Q: The target is a YopX protein domain-containing protein from unclassified Caudoviricetes.

Target sequence: MIFKDINNQEIKDGDIVKITDCKWNDYDVYEIKYRNDDFWVMAHGEIVDLLLNFSNKNRYDIEVLND

Starting antibody Fv, numbered sequentially along each chain: VH: QVQLVQSGAEVKKPGSSVKVSCKASGGTLKYNNVSWVRQAPGQGLEWMGWIDTTNGKTNYAQKFQGRVIITADESSNTAYMELNSLKSEDTAVYYCAKDTITVGGRRYYSLGNIPAIWGQGTMVTVSS VL: DIVLTQTPLSLPVSLGDQASISCRSSQSVVNSKGISLFHWYLQKPGQSPKLLIYKASNRASGVPDRFSGSGSGTDFTLKISRVEAEDLGVYFCSQYDDSQTFTFGAGTKLELK

A model of the two together, with the target as the first chain:
Amino acid sequence: MIFKDINNQEIKDGDIVKITDCKWNDYDVYEIKYRNDDFWVMAHGEIVDLLLNFSNKNRYDIEVLND
Amino acid sequence: QVQLVQSGAEVKKPGSSVKVSCKASGGTLKYNNVSWVRQAPGQGLEWMGWIDTTNGKTNYAQKFQGRVIITADESSNTAYMELNSLKSEDTAVYYCAKDTITVGGRRYYSLGNIPAIWGQGTMVTVSS
Amino acid sequence: DIVLTQTPLSLPVSLGDQASISCRSSQSVVNSKGISLFHWYLQKPGQSPKLLIYKASNRASGVPDRFSGSGSGTDFTLKISRVEAEDLGVYFCSQYDDSQTFTFGAGTKLELK
């Protein structure tokens, strides 16, 4: 399963992403972890959720943060 | 680590405009929301608006809609707030503030869309 | 528009006292995760505001553990377990709402008796 950010950039293991709830314009920053055939979002060294749960593009914007 | 450094104090006449700058040092404004908040002498804090530096989207408090323009310039790492049609009641200290997102190394974290890091403030005095 | 009502507006204390500041929102605001987007700031004389507590109960970096935030829905409280001289100043509550705007309370001045 391939996920892409708002700039059509492929999301990969180790990426840092900003995920915005568009209704609120409230956001969090996560590290992406690929494990057991799934992508996960991590905060402070802990798995928080599946990346798939943010796949609704009408609700969430995902942006890969580039150095 | 990241500091927001604002432009110097200004004295303006009623009816004129002011444009206050807010430059980030020690980090980038990229990926951030930058808010502008003002404080009249002896008064509380009044939120004016924010800009999403990623896409240029703005949201303004109703009171300032039509008079305020908030912009950002990635190449200079600077946000701006312009307030038009100045009146004496616009005399205040104007602050910029941003969330905690930084880019580079392993210091990627966020508290959310929260005015967390504040500039030193810019006094704008409007007098005839 | 949301209105934040802080009480008291002035809170005289002696050093070492416990202090408690209340903020009531006219409207309960929680995000889709059930999190209150409610924050506390301290502004010392001549300084910029400083974030103390974010999302109701989380201390910002560098904030001593004598500061605690609590509350949900419309009622929020900031407590200082033992007031020190460096804690004097004006405390503001703040809320981010679903119209994507920030609101501040009028402030509570913490001052010596």

A: All structures and binding effects discussed here are computed, not measured.

Q: What does heavy-chain R106M+Y108H do? In CDR-H3, R106 forms a salt bridge with target E31 and Y108 rests against target I16.

A: Predicted binding is essentially unchanged, so the starting design remains the running best. Neither new residue keeps a steady hold on the target. The old contacts may be dispensable, or offset by gains such as a hydrogen bond from heavy-chain T54 to target K18.

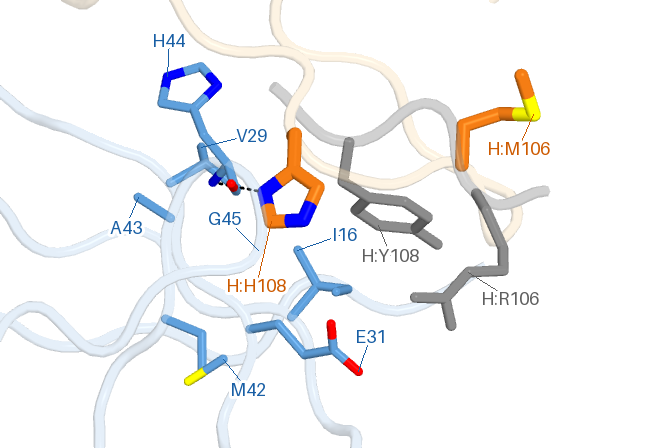
Heavy-chain R106M+Y108H near target I16, V29 and E31, with old side chains gray, new ones orange and target residues blue. The close-ups each come from a single predicted structure, whose polar contacts are dashed; the text counts only contacts that most of the models share.

Q: Heavy-chain G104, in CDR-H3, hydrogen-bonds through its backbone to target D67. What about G104I?

A: Predicted binding is improved, making this the running best. The isoleucine only grazes D67, while heavy-chain G105 takes over the backbone bond and some light-chain contacts disappear. Replacing a flexible glycine may help by restricting the loop's shape.

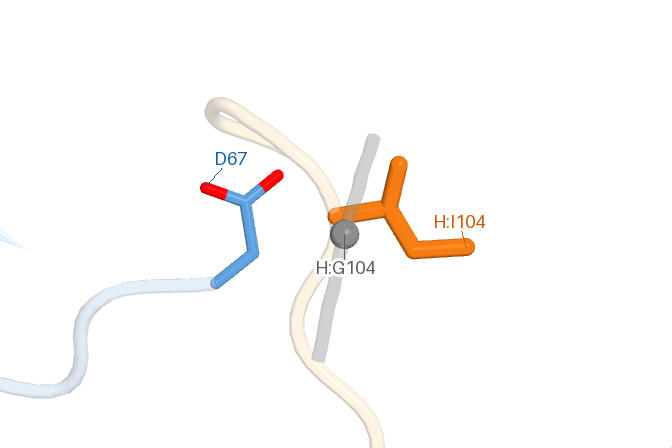
Heavy-chain G104I beside target D67.

Q: How does light-chain V30L fare? This CDR-L1 valine just brushes target W24.

A: There is no real change in predicted binding, and the running best stays. Leucine is equally peripheral to W24, so its extra carbon seems to add little.

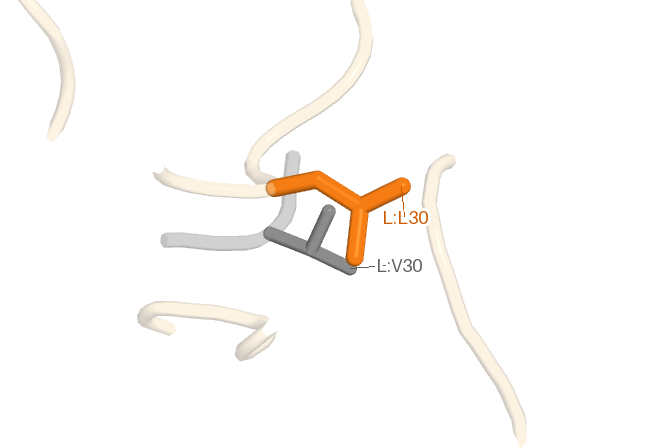
Light-chain V30L, with no target residue close enough to draw.

Q: Heavy-chain T100, in CDR-H3, has no lasting target contact. What happens with T100V?

A: This design has improved predicted binding and becomes the running best. Valine hardly reaches target Y27, but heavy-chain Y108 now hydrogen-bonds to the backbone of target V29, the heavy-chain G112 backbone bonds to Y27, and heavy-chain R106 pairs with target D13. Although some contacts with target K18 go, swapping a hydroxyl for a methyl may seat the loop better.

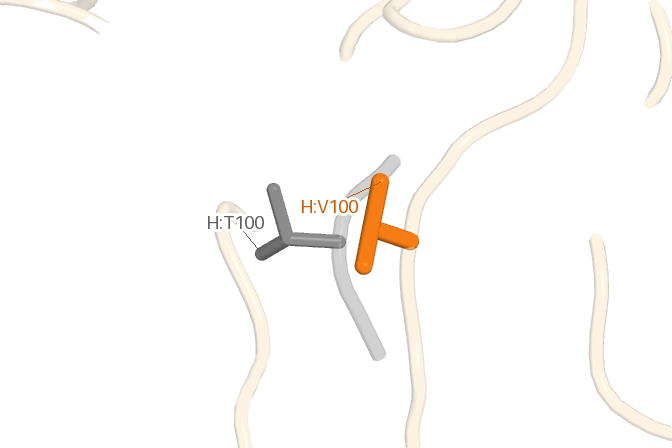
Heavy-chain T100V, with no target residue near enough to show.

Q: And heavy-chain V103A? That CDR-H3 valine lies against target I16 and L65.

A: Predicted binding is greatly reduced. Alanine holds neither residue, and nearby loop contacts with target D13, G14 and D67 vanish too. A methyl group is probably too small to cover this hydrophobic patch.

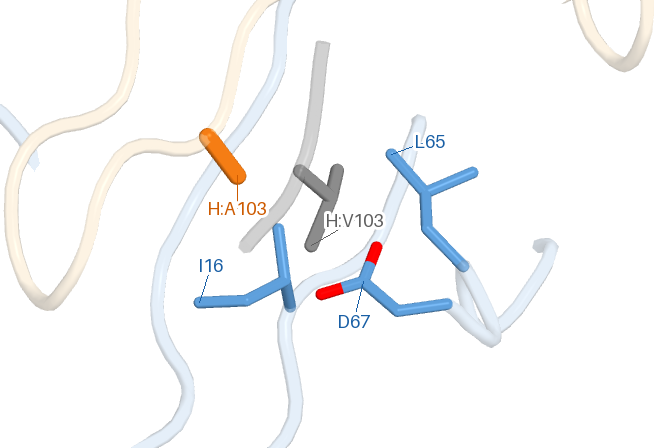
Heavy-chain V103A with target I16, L65 and D67.

Q: Heavy-chain D99, in CDR-H3, sits against target Y27 and hydrogen-bonds to it. What does D99L give?

A: It gives sharply reduced predicted binding, with no reliable placement on the target. Leucine is similar in size but lacks both the negative charge and the hydrogen-bonding ability, either of which could matter.

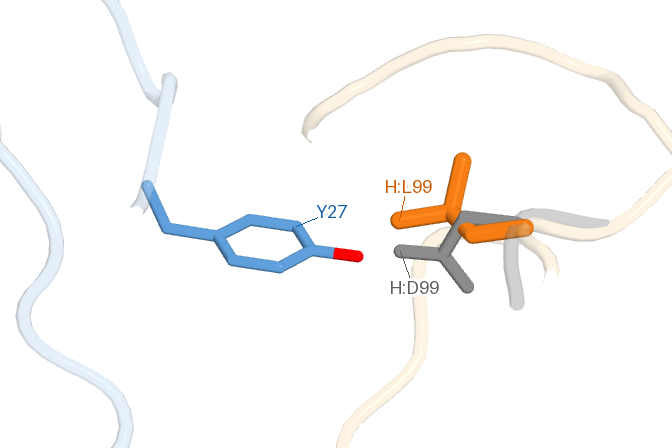
Heavy-chain D99L overlaid on the earlier design's pose, beside target Y27.

Q: What about light-chain Y96F, in CDR-L3, where tyrosine hydrogen-bonds to the backbone of target W24?

A: Predicted binding is reduced. Phenylalanine leans on target N25 but lacks the hydroxyl for that bond, and light-chain Q100 loses contacts with target K23 and W24. The hydroxyl likely helps position this loop.

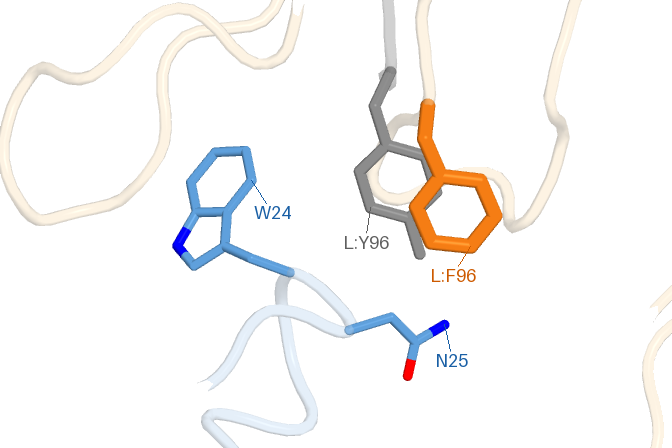
Light-chain Y96F with target W24 and N25.

Q: Its neighbour, light-chain D97, makes only glancing contact with target W24. How does D97S do?

A: Here predicted binding is reduced. Serine's contact is just as marginal, so the direct contacts don't explain it. Light-chain V29 leaves W24 and light-chain S32 loses its bond to target D21, suggesting that aspartate supports the adjacent loop.

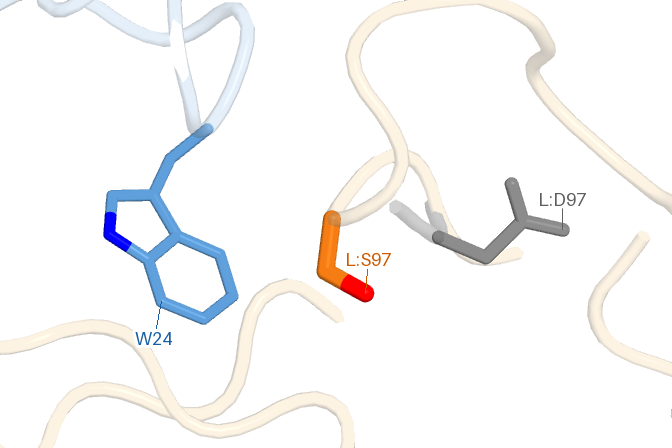
Light-chain D97S near target W24.

Q: What comes of heavy-chain D52T + light-chain S32D? D52, in CDR-H2, skims target K18 and N25; S32, in CDR-L1, hydrogen-bonds to target D21.

A: Together they give improved predicted binding and a new running best. T52 only skims N25. D32 forms salt bridges with target K23 and R59, and both contacts and hydrogen-bonds to target W24. Those positive partners plausibly outweigh repulsion from nearby D21, though neither mutation is tested alone.

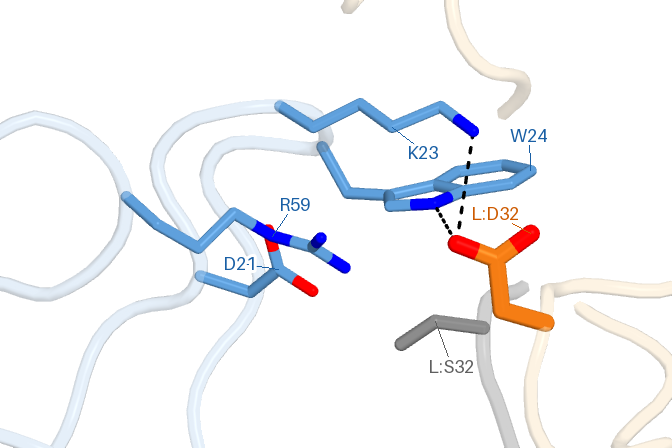
Light-chain S32D with target D21, K23, W24 and R59.

Q: Consider heavy-chain Y31S+G112N. Y31, in CDR-H1, rests on target E63 and L65, bonds to the backbone of target N66, and uses its own backbone to bond to target K18. The backbone of G112, in CDR-H3, bonds to target Y27.

A: Predicted binding is reduced, and the pose shifts. S31 keeps the K18 bond and hydrogen-bonds to E63 but gives up the ring's packing. N112 lies against Y27 without the backbone bond. Either the lost ring or crowding at the former glycine could be responsible.

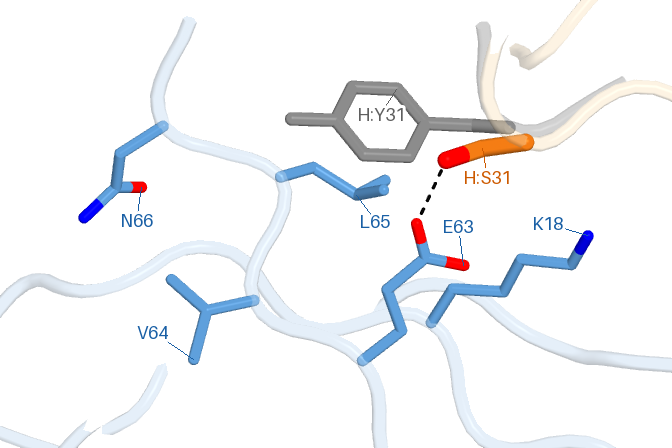
Heavy-chain Y31S with target K18, E63, L65 and N66.

Q: What if heavy-chain D99, with its hydrogen bond and packing at target Y27, is changed by D99K?

A: The result is greatly reduced predicted binding, and no dependable pose emerges. Lysine is longer and reverses the charge, consistent with a site that prefers a short acid.

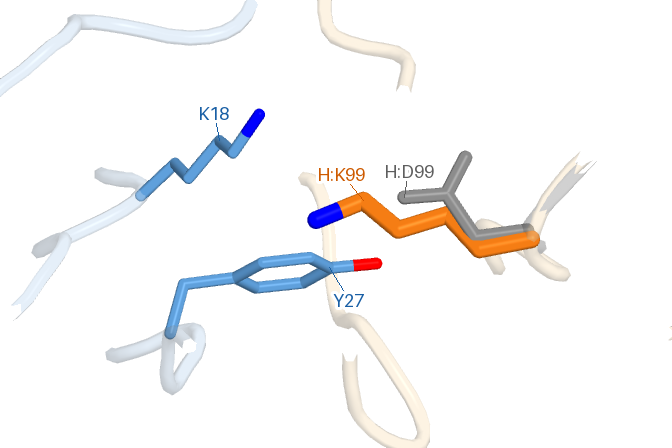
Heavy-chain D99K overlaid on the earlier design's pose, with target K18 and Y27.

Q: Heavy-chain N113, in CDR-H3, hydrogen-bonds to the backbone of target N25, bonds through its own backbone to target D26, and lies against D26 and Y27. What does N113R do?

A: Predicted binding is reduced. Arginine still engages all three residues, but its bond to N25 no longer goes to the backbone, and light-chain Y96 loses hold of target W24. The longer side chain may disturb a close fit shared by both chains.

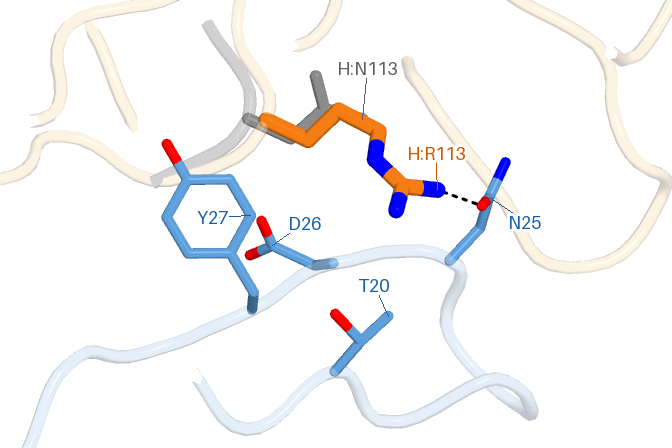
Heavy-chain N113R with target N25, D26 and Y27.

Q: And heavy-chain W50T+I101F+G112V? W50, in CDR-H2, contacts target N25. In CDR-H3, I101 rests on target K18 and Y27, and the G112 backbone bonds to Y27.

A: With these mutations predicted binding is severely reduced, and the antibody cannot be placed with confidence. Removing a large ring while adding bulk around Y27 could spoil the fit, but their effects cannot be separated.

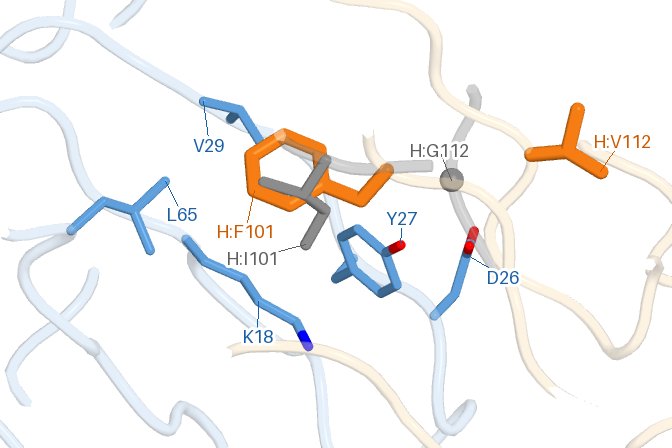
Heavy-chain I101F+G112V with target K18, D26, Y27, V29 and L65.

Q: How does heavy-chain D99M fare, replacing the aspartate that touches and hydrogen-bonds to target Y27?

A: Predicted binding is greatly reduced, again without a trustworthy pose. Methionine's flexibility apparently cannot make up for the missing carboxylate.

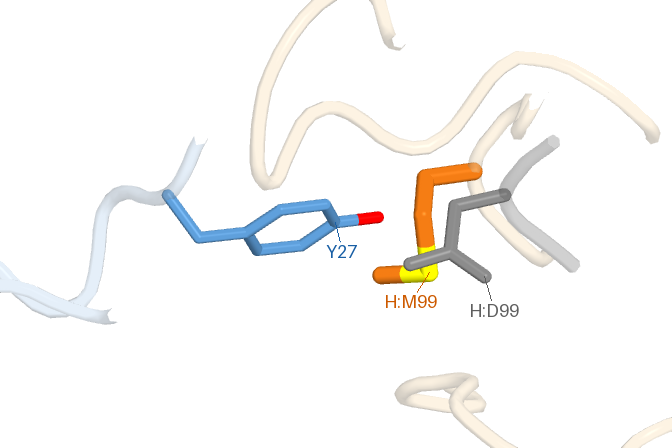
Heavy-chain D99M overlaid on the earlier design's pose, beside target Y27.

Q: What about heavy-chain Y31H, at the tyrosine that covers target E63 and L65 and bonds with target K18 and N66?

A: Predicted binding is about unchanged, and the running best stands. Histidine keeps the packing and the K18 bond, and hydrogen-bonds to E63 in place of N66. A smaller ring seems sufficient here.

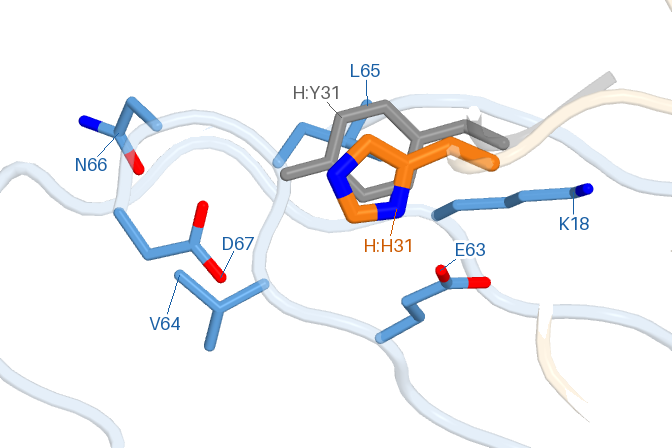
Heavy-chain Y31H with target K18, E63, L65 and N66.

Q: What happens with heavy-chain I101P + light-chain D97E? I101 lies against target K18 and Y27, while D97 only brushes target W24.

A: This pair has much reduced predicted binding. Neither replacement stays in contact with the target, and CDR-H3 loses bonds to target V29 and D67. Proline may distort that loop, but light-chain position 97 is also sensitive to serine, so both could contribute.

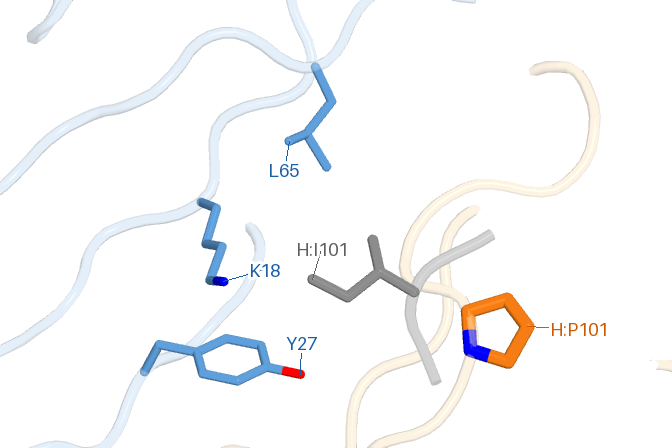
Heavy-chain I101P with target K18, Y27 and L65.

Q: What does heavy-chain Y31W+I104W+S110Y do? Y31 contacts target K18, E63, L65 and N66. In CDR-H3, I104 grazes target D67 and S110 rests on target V29.

A: Predicted binding is improved, and this becomes the running best. W31 keeps the K18 bond and lies against L65 and N66, while W104 has no steady target contact. Y110 spreads across target Y27, D28 and V29 and hydrogen-bonds to D28. Heavy-chain K57 also gains a salt bridge with target D61. The broader aromatic coverage is a plausible cause, but no single mutation can take the credit.

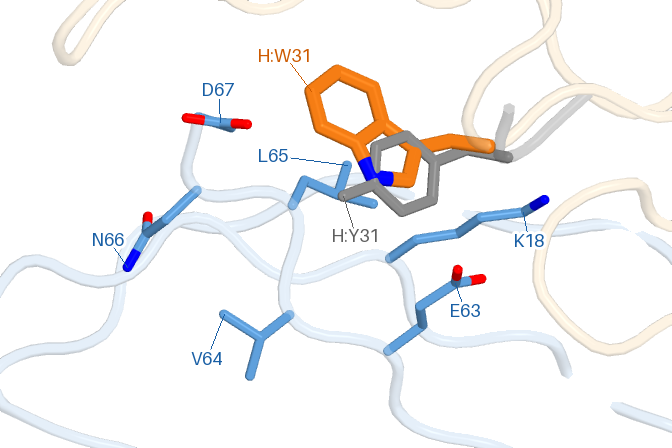
Heavy-chain Y31W with target K18, E63, L65 and N66.

Q: And heavy-chain D99N, at the aspartate that packs against and hydrogen-bonds to target Y27?

A: Predicted binding is greatly reduced. Asparagine keeps both interactions, so these contacts don't explain the drop. Since leucine, lysine and methionine also fare badly, the negative charge itself probably matters, perhaps in organizing the loop.

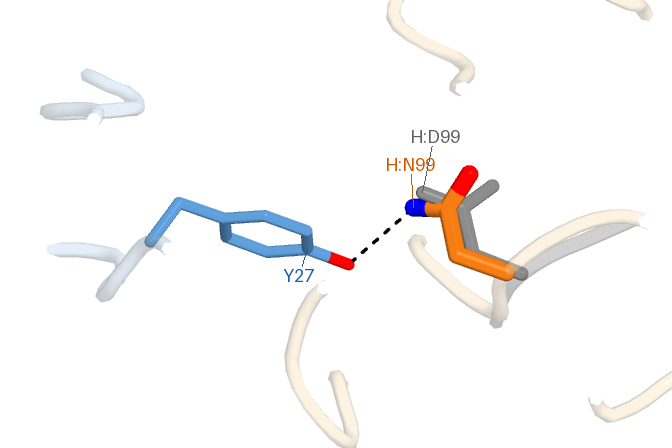
Heavy-chain D99N beside target Y27.

Q: Which design is best overall?

A: It carries heavy-chain Y31W+D52T+T100V+G104W+S110Y and light-chain S32D, with position 104 passing through isoleucine on the way. Its modelled interface is confident, and predicted binding is greatly improved over the start.

Final sequence: VH: QVQLVQSGAEVKKPGSSVKVSCKASGGTLKWNNVSWVRQAPGQGLEWMGWITTTNGKTNYAQKFQGRVIITADESSNTAYMELNSLKSEDTAVYYCAKDVITVWGRRYYYLGNIPAIWGQGTMVTVSS VL: DIVLTQTPLSLPVSLGDQASISCRSSQSVVNDKGISLFHWYLQKPGQSPKLLIYKASNRASGVPDRFSGSGSGTDFTLKISRVEAEDLGVYFCSQYDDSQTFTFGAGTKLELK

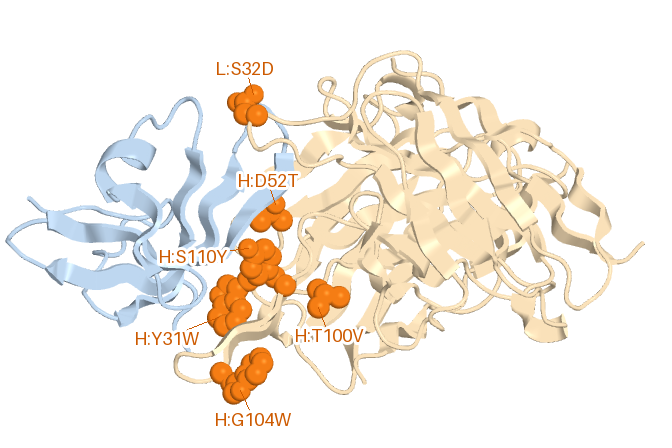
The final complex, with the target pale blue, the binder pale orange and side chains that differ from the start as orange spheres.

Q: What does this target want from a binder?

A: The predictions favor close coverage of target W24 through V29. Around target Y27, they favor aspartate at heavy-chain 99, asparagine at 113 and valine at 100, which seems to act through loop shape. Isoleucine at heavy-chain 101, tyrosine at 110 and glycine at 112 also fit, though their evidence comes from combined mutations.

The hydrophobic patch at target I16 and L65 favors a nonpolar side chain such as valine at heavy-chain 103, with a ring at heavy-chain 31 alongside L65. Near target W24, the predictions favor tyrosine at light-chain 96 and aspartate at light-chain 97, and an acid at light-chain 32 appears to suit target K23 and R59.

They argue against removing the charge at heavy-chain 99, shrinking heavy-chain 103, putting arginine at heavy-chain 113 or dropping the hydroxyl at light-chain 96. With less certainty, they also discourage proline at heavy-chain 101 and added bulk at heavy-chain 112.